# Tuning a minibinder against a nematode GSKIP domain protein

The target is a GSKIP domain-containing protein from Strongyloidea: MRSQLEEEAVEAVREFSYAVQSLCISEMLPRTNELLFLNLTTLEGKSYCIELTAKGWRIASNRADCMNGDFRQLHVHTQYFESLNQLLDSISPSYRQRFGEKLNEKLSNLGK

The starting design is a 65-residue minibinder: NNEEEQEILNEFVIIQIWRIFNFILHVGLSEEKKKEYREELREYLKIVKDEELKEQLRFLIKELQ

A model of the two together, with the target as the first chain:
Amino acid sequence: MRSQLEEEAVEAVREFSYAVQSLCISEMLPRTNELLFLNLTTLEGKSYCIELTAKGWRIASNRADCMNGDFRQLHVHTQYFESLNQLLDSISPSYRQRFGEKLNEKLSNLGK
Amino acid sequence: NNEEEQEILNEFVIIQIWRIFNFILHVGLSEEKKKEYREELREYLKIVKDEELKEQLRFLIKELQ
């Protein structure tokens, strides 16, 4: 049986696929009931490794399958986001645009 | 040489920075353990000359208050 954390990660992969180049759960980094990592490539082509715990979503590094980021920017790596949407908003202007376009498409379909 | 020795020292300190950083994020720390880490970080602060490393050492000390 999948953990709740793993189910949340799988749902996020499905939900955000329209707004990223790729998002997948890391096969190389530790995965427990309390901790997992995802590899994200934004629409801009920038890579990130994302930690998911009960605390939320955290940017672990700027490189796939890497747990430790830039030691010169530790404060960036301390921030937890409540949702992946908030995290993507912070790093991907193209995500914000694509989200807006998707919302408009849905509203237009309802108004038909 | 002196540059090579500084590079080796910096690499060692960076490893310790990441070790302590990950403990802060993922492990509940007793007040005694926080004090131990602050003392360790202060020792690194005395010997490191790289200003960016010093800044991060000070950041971690603050996170352990």
């Amino acid at each position: 049986m999948r953990s709740q954390l793993e189910e949340e990660a799988v749902e996020a992969v499905r939900e955000f696929s329209y707004a990223v180049q790729s998002l997948c759960i890391s096969e190389m980094l530790p995965r427990t009931n309390e901790l997992l990592f995802l590899n994200l490539t934004t629409l801009e082509g920038k890579s990130y490794c994302i930690e998911l715990t009960a605390k939320g979503w955290r940017i672990a590094s700027n490189r796939a399958d890497c747990m430790n980021g830039d030691f010169r920017q530790l404060h960036v790596h301390t921030q937890y986001f409540e949702s992946l949407n908030q995290l993507l908003d912070s790093i991907s202007p193209s995500y914000r645009q694509r989200f807006g376009e998707k919302l408009n498409e849905k509203l237009s379909n309802l108004g038909k | 040489n002196n540059e090579e020795e500084q590079e080796i020292l910096n690499e060692f300190v960076i490893i310790q920075i990441w070790r302590i950083f990950n403990f802060i994020l993922h492990v509940g720390l007793s007040e005694e353990k926080k004090k131990e880490y602050r003392e360790e970080l202060r020792e690194y602060l005395k010997i490191v000359k790289d200003e960016e490393l010093k800044e991060q050492l000070r950041f971690l000390i603050k996170e352990l208050q």

The site centers on a target loop running from N68 to Q73 and the helical stretch after it, which carries L74, H75, H77 and T78. Here the target's F71 and L74 offer hydrophobic surface, while its charged E51, K55 and R58 form another part of the site. The binder meets these with I14, I17, W18, F21, N22, L25 and H26 on helix 1, and E52, L53, Q56, F59 and L60 on helix 3.

All structures and binding effects here are predictions from computer-modelled interfaces, not measurements. Each variant is built from and compared with the template, meaning the best design so far.

1. I17T, on helix 1, leaves predicted binding about unchanged. Isoleucine rests against target L74, and the smaller, more polar threonine only grazes it. Meanwhile binder Q56 gains a hydrogen bond to the backbone of that same leucine, which may offset the lost packing. The starting design remains the template.

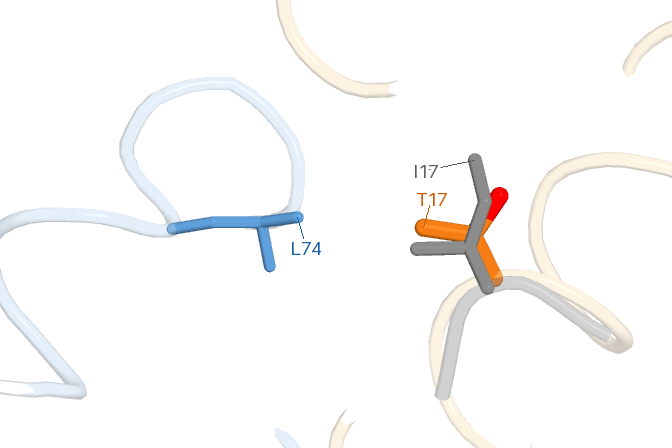
I17T beside target L74, with the old side chain in gray, the new one in orange and the target in blue. Only one of the repeated predictions is pictured each time, with dashes for its possible hydrogen bonds; the text goes by what most predictions agree on, which may be fewer bonds.

2. I14L on helix 1 and Q56N on helix 3 together bring a large predicted loss. In the template, both positions touch target F71, and Q56 also lies against target R72 and L74 while hydrogen bonding to the R72 backbone. The variant has no reliable bound model. Asparagine, a carbon shorter than glutamine, may fall short of that backbone, but the effects of the swaps cannot be separated.

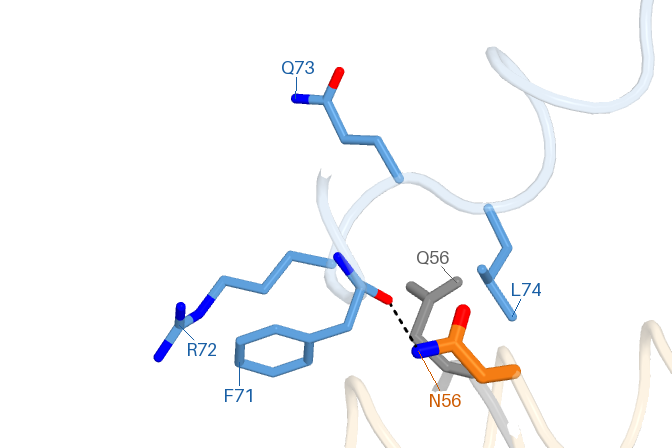
Q56N with target F71, R72, Q73 and L74.

3. E52W, on helix 3, ranks far lower. The glutamate lies against target R72 and forms a salt bridge with it, whereas the tryptophan variant cannot be placed on the target with confidence. Either the missing charge or the bulky new ring could be responsible.

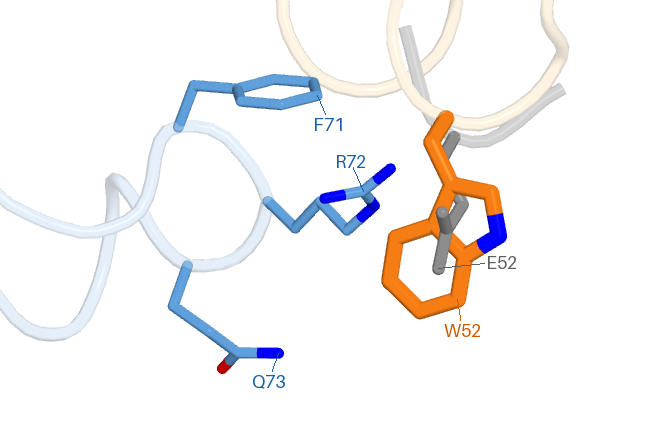
E52W near target F71, R72 and Q73.

4. Pairing F21V with L25I on helix 1 is predicted to destabilize the complex severely. Binder F21 covers target L74, H77 and T78, while L25 leans on target R58 and makes a backbone hydrogen bond to target K55. No dependable pose emerges after the swaps. Both new side chains branch close to the backbone, which helices tend to disfavor, and valine has much less reach than phenylalanine; either could contribute.

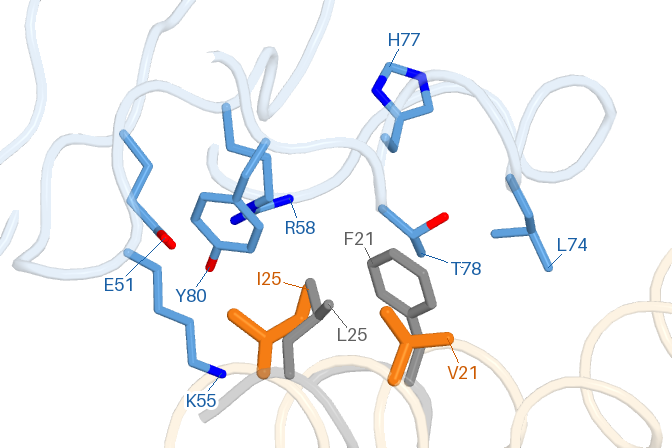
F21V and L25I among target K55, R58, L74, H77 and T78.

5. With I14V on helix 1 and F59I on helix 3, predicted binding is reduced. V14 still touches target F71, but I59 gives up the phenylalanine's hold on target L74, H75 and T78. Binder Q56 and L60 also come away from target L74, although W18 picks up target H77. The contacts point toward position 59, without isolating it.

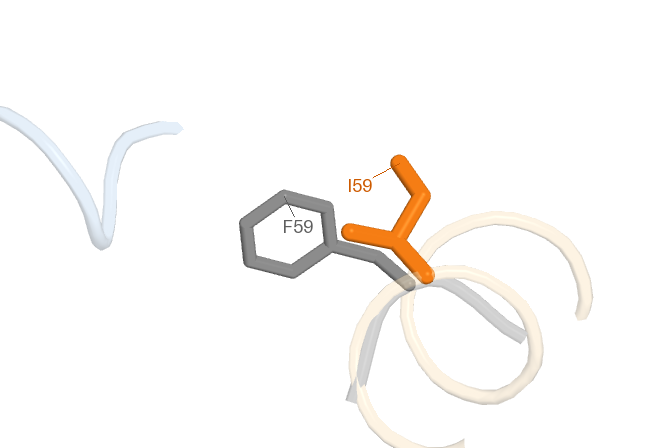
F59I, with the old binder laid onto the new pose and no target residue near enough to draw.

6. N22T, on helix 1, ranks worse than the template. The asparagine hydrogen bonds to target N68, while threonine finds no lasting partner, and binder H26 loses its packing against target E51. Threonine is polar too, but its hydroxyl probably sits too close to the helix to stand in for the amide.

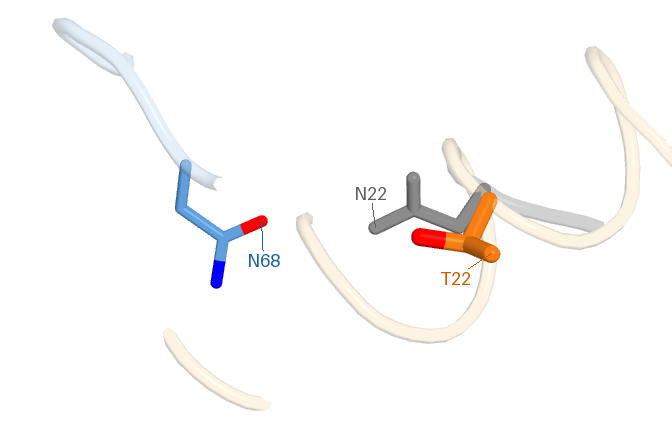
N22T next to target N68.

7. W18H, also on helix 1, sharply reduces predicted binding. The tryptophan spreads across the target loop at N68, G69, D70 and F71 and extends to target L74. With histidine, the bound arrangement is uncertain. A smaller, more polar ring probably cannot cover the surface that the broad indole does.

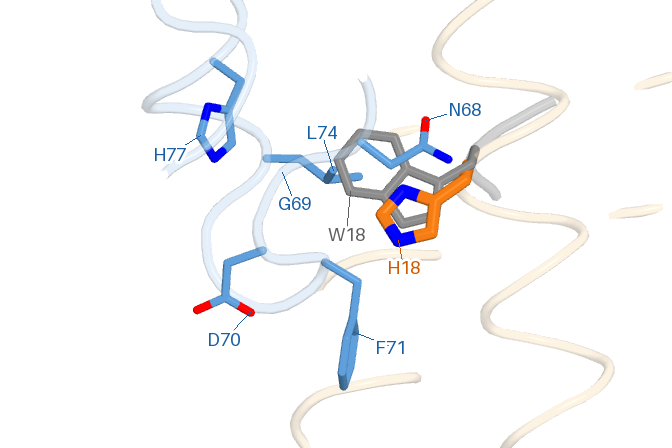
W18H with target N68, G69, D70, F71, L74 and H77.

8. Combining L25V on helix 1 with F59H on helix 3 gives a large predicted loss. The original residues meet separate patches, L25 at target K55 and R58, and F59 at target L74, H75 and T78. Reducing hydrophobic surface at both may be too much, but the model is too uncertain to show which contacts give way.

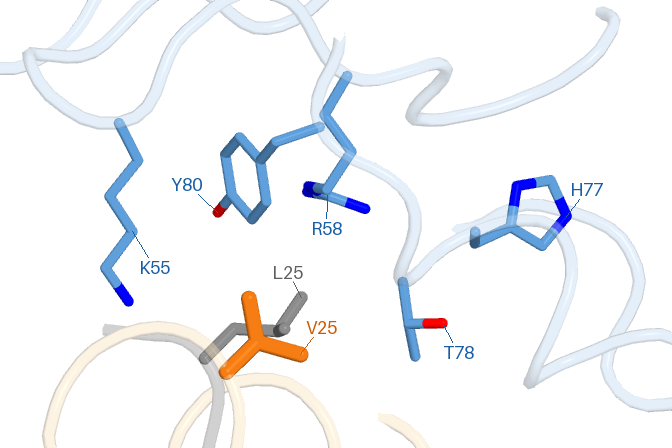
L25V with target K55, R58, H77, T78 and Y80.

9. F59W ranks about level with the template. Tryptophan covers target L74, H75 and T78 just as phenylalanine does, though binder Q56 no longer presses against L74. The patch appears to accept a larger aromatic ring without rewarding it, and F59 stays.

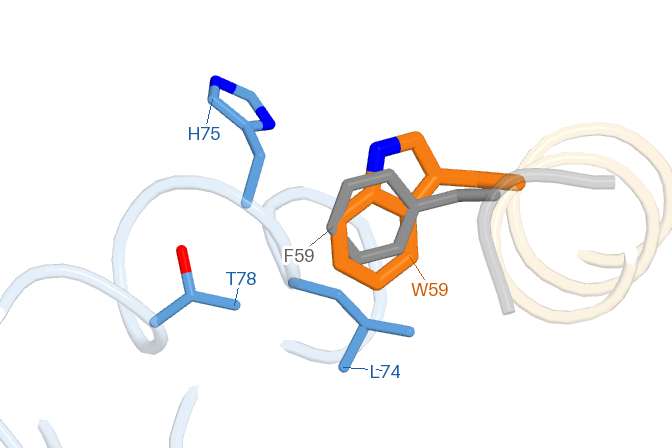
F59W alongside target L74, H75 and T78.

10. Q56H on its own is predicted to destabilize the complex greatly. Glutamine fits against target F71, R72 and L74 and bonds to the R72 backbone; histidine yields no trustworthy pose. Although histidine can form hydrogen bonds, its rigid ring may be unable to put a donor where the flexible glutamine does.

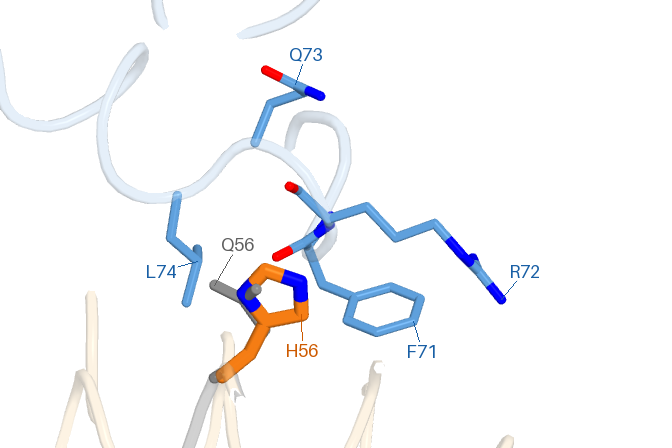
Q56H beside target F71, R72, Q73 and L74.

11. After E52P, predicted binding is essentially unchanged. Proline only brushes target R72, and the salt bridge is gone. That charge pair therefore looks dispensable, which suggests that the trouble with E52W comes from the tryptophan itself. Proline may be tolerated because it sits near the start of helix 3. The template keeps E52.

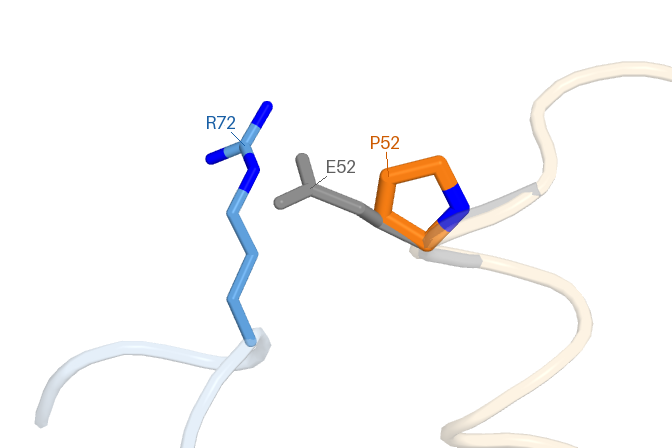
E52P next to target R72.

12. F21L brings neither a clear predicted gain nor a loss. Leucine keeps the contact with target T78 but lets go of target L74 and H77. Elsewhere, binder W18 now reaches target H77 and binder L25 reaches target Y80, so neighbors seem to compensate for the smaller side chain. The template stays as it is.

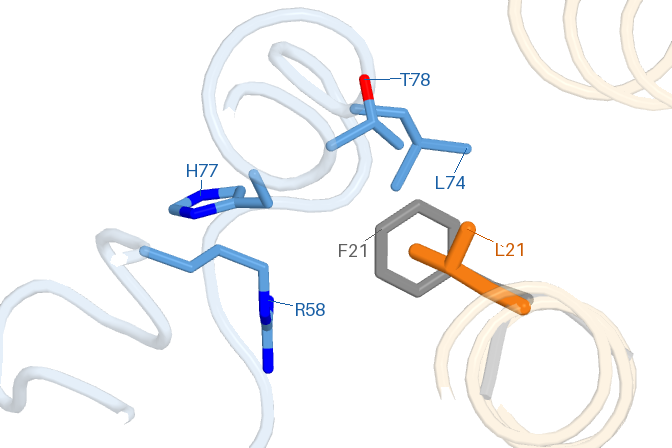
F21L with target R58, L74, H77 and T78.

13. L53K plus Q56M, both on helix 3, ranks far worse. Binder L53 and Q56 both contact target F71 in the template, and the variant finds no convincing placement. Lysine would bring a charge next to that aromatic ring, and methionine's side chain cannot donate a hydrogen bond to the target R72 backbone. Either change could account for the result.

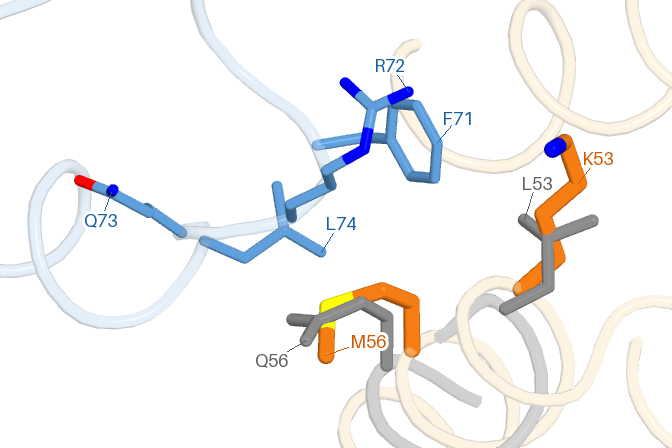
L53K and Q56M near target F71, R72, Q73 and L74.

14. F59M produces a predicted loss. Methionine holds on to target L74 but no longer meets target H75 or T78. Hydrophobic character alone seems insufficient here, since a flexible chain does not span the patch as phenylalanine and tryptophan do.

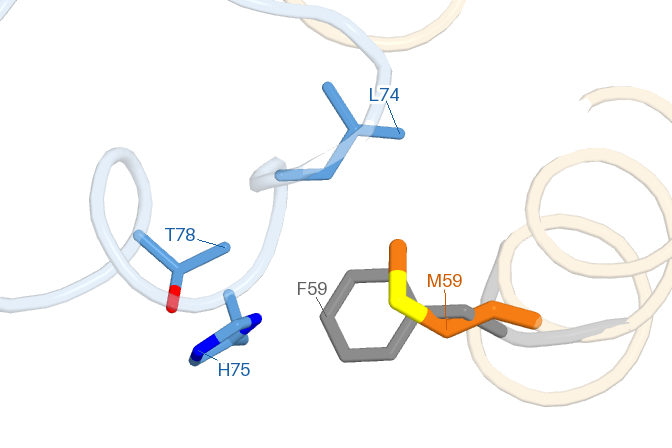
F59M beside target L74, H75 and T78.

15. F59S ranks lower than the template. The small, polar serine makes no persistent contact with the target, and binder Q56 and L60 lose their packing on target L74, while W18 gains target H77. The same pattern appears in variant 5, supporting the idea that a large side chain at 59 helps seat this part of helix 3.

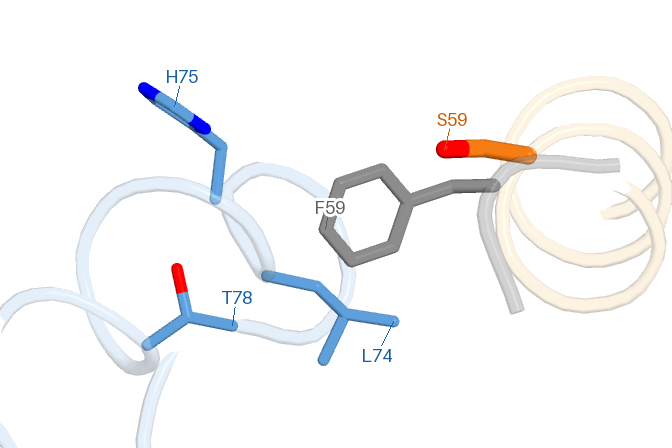
F59S with target L74, H75 and T78.

16. E63M, near the end of helix 3, improves predicted binding. The glutamate has no regular contact with the target, whereas methionine settles against target T78. Its long nonpolar side chain plausibly suits the threonine's methyl group and extends the hydrophobic face one helical turn beyond binder F59. This variant becomes the template.

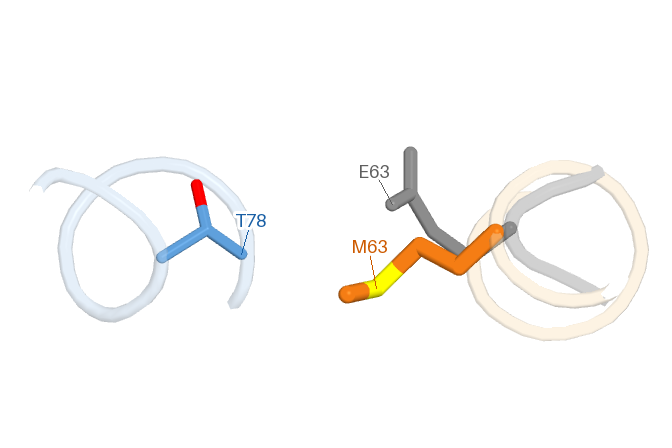
E63M next to target T78.

17. Adding N22Y on helix 1 and L53F on helix 3 to the new template causes a large predicted loss. Before the swaps, N22 hydrogen bonds to target N68 and L53 touches target F71; afterward, the complex cannot be modelled reliably. Both swaps add bulky rings, so crowding is possible at either position. Neither is kept from this variant.

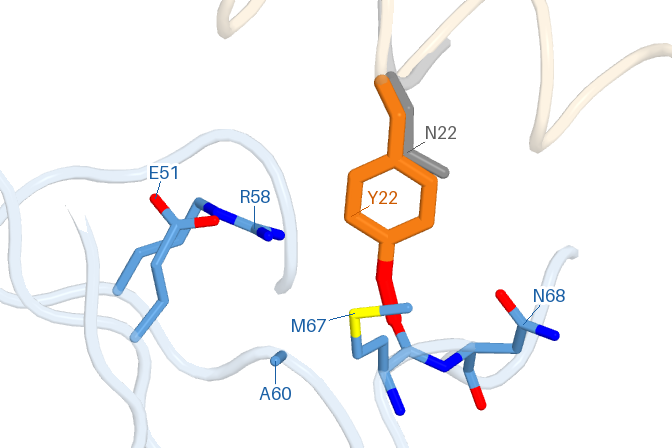
N22Y among target E51, R58, A60, M67 and N68.

18. F21L together with L53F is predicted to stabilize the complex. F53 keeps the contact with target F71, now between aromatic side chains, and L21 retains only target T78. Binder W18 gains target H77, L25 gains target Y80, and Q56 adds a hydrogen bond to the target L74 backbone. F21L alone is neutral on the earlier template, but L53F is never tried alone, so the credit goes to the pair, and both are kept. The result also makes N22Y the likelier problem in variant 17.

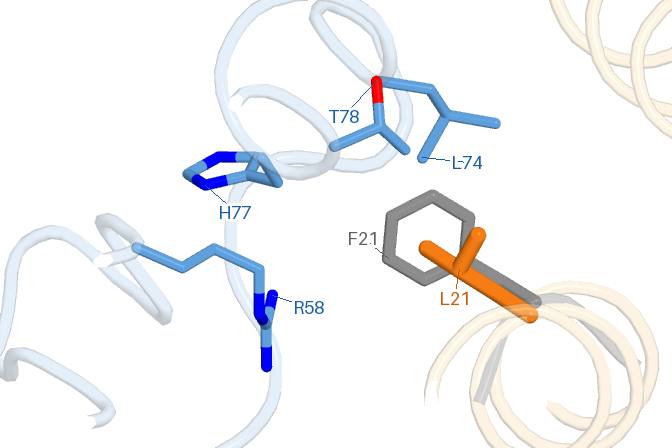
F21L among target R58, L74, H77 and T78.

The best design is variant 18, which carries F21L, L53F and E63M, has a confidently modelled interface and ranks far higher than the start: NNEEEQEILNEFVIIQIWRILNFILHVGLSEEKKKEYREELREYLKIVKDEEFKEQLRFLIKMLQ

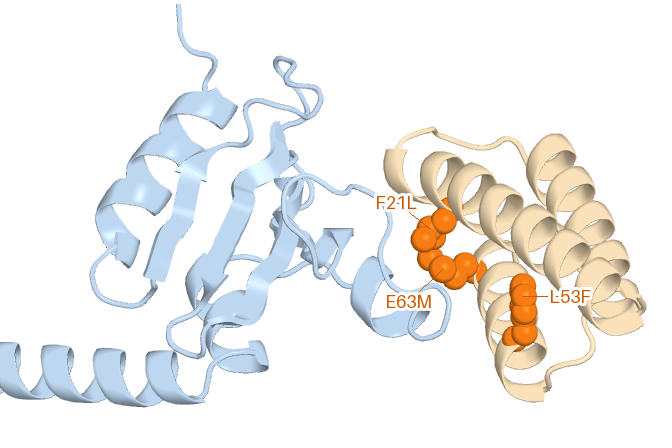
The whole final complex, with the target in pale blue, the binder in pale orange and the side chains that differ from the start as orange spheres.

The predictions favor a binder that surrounds target F71 and L74 with hydrophobic side chains and continues that surface to target T78. In the final model, binder I14 and F53 meet F71, I17 and L60 meet L74, and L21 and M63 meet T78. Methionine is preferred to glutamate at 63, and phenylalanine at 53 is favored in combination with leucine at 21. Binder L25 and H26 engage the charged part of the site at target K55, R58 and E51.

Binder positions 18, 56 and 59 appear to carry the interface. The models favor tryptophan at 18 to cover the target loop, glutamine at 56 to hydrogen bond to the target backbone, and phenylalanine or tryptophan at 59 to span the target helix. Asparagine is the best residue tried at 22, although its hydrogen bond to target N68 is not among the final model's contacts.

The predictions argue against histidine at binder positions 18 or 56, non-aromatic residues at 59, threonine and probably tyrosine at 22, and tryptophan at 52. Variants with valine at 21, valine or isoleucine at 25, or lysine at 53 also rank far lower, though each of those swaps is seen only in a pair. There is more freedom at 17, which tolerates threonine, and in the salt bridge from 52, which can be given up at little predicted cost.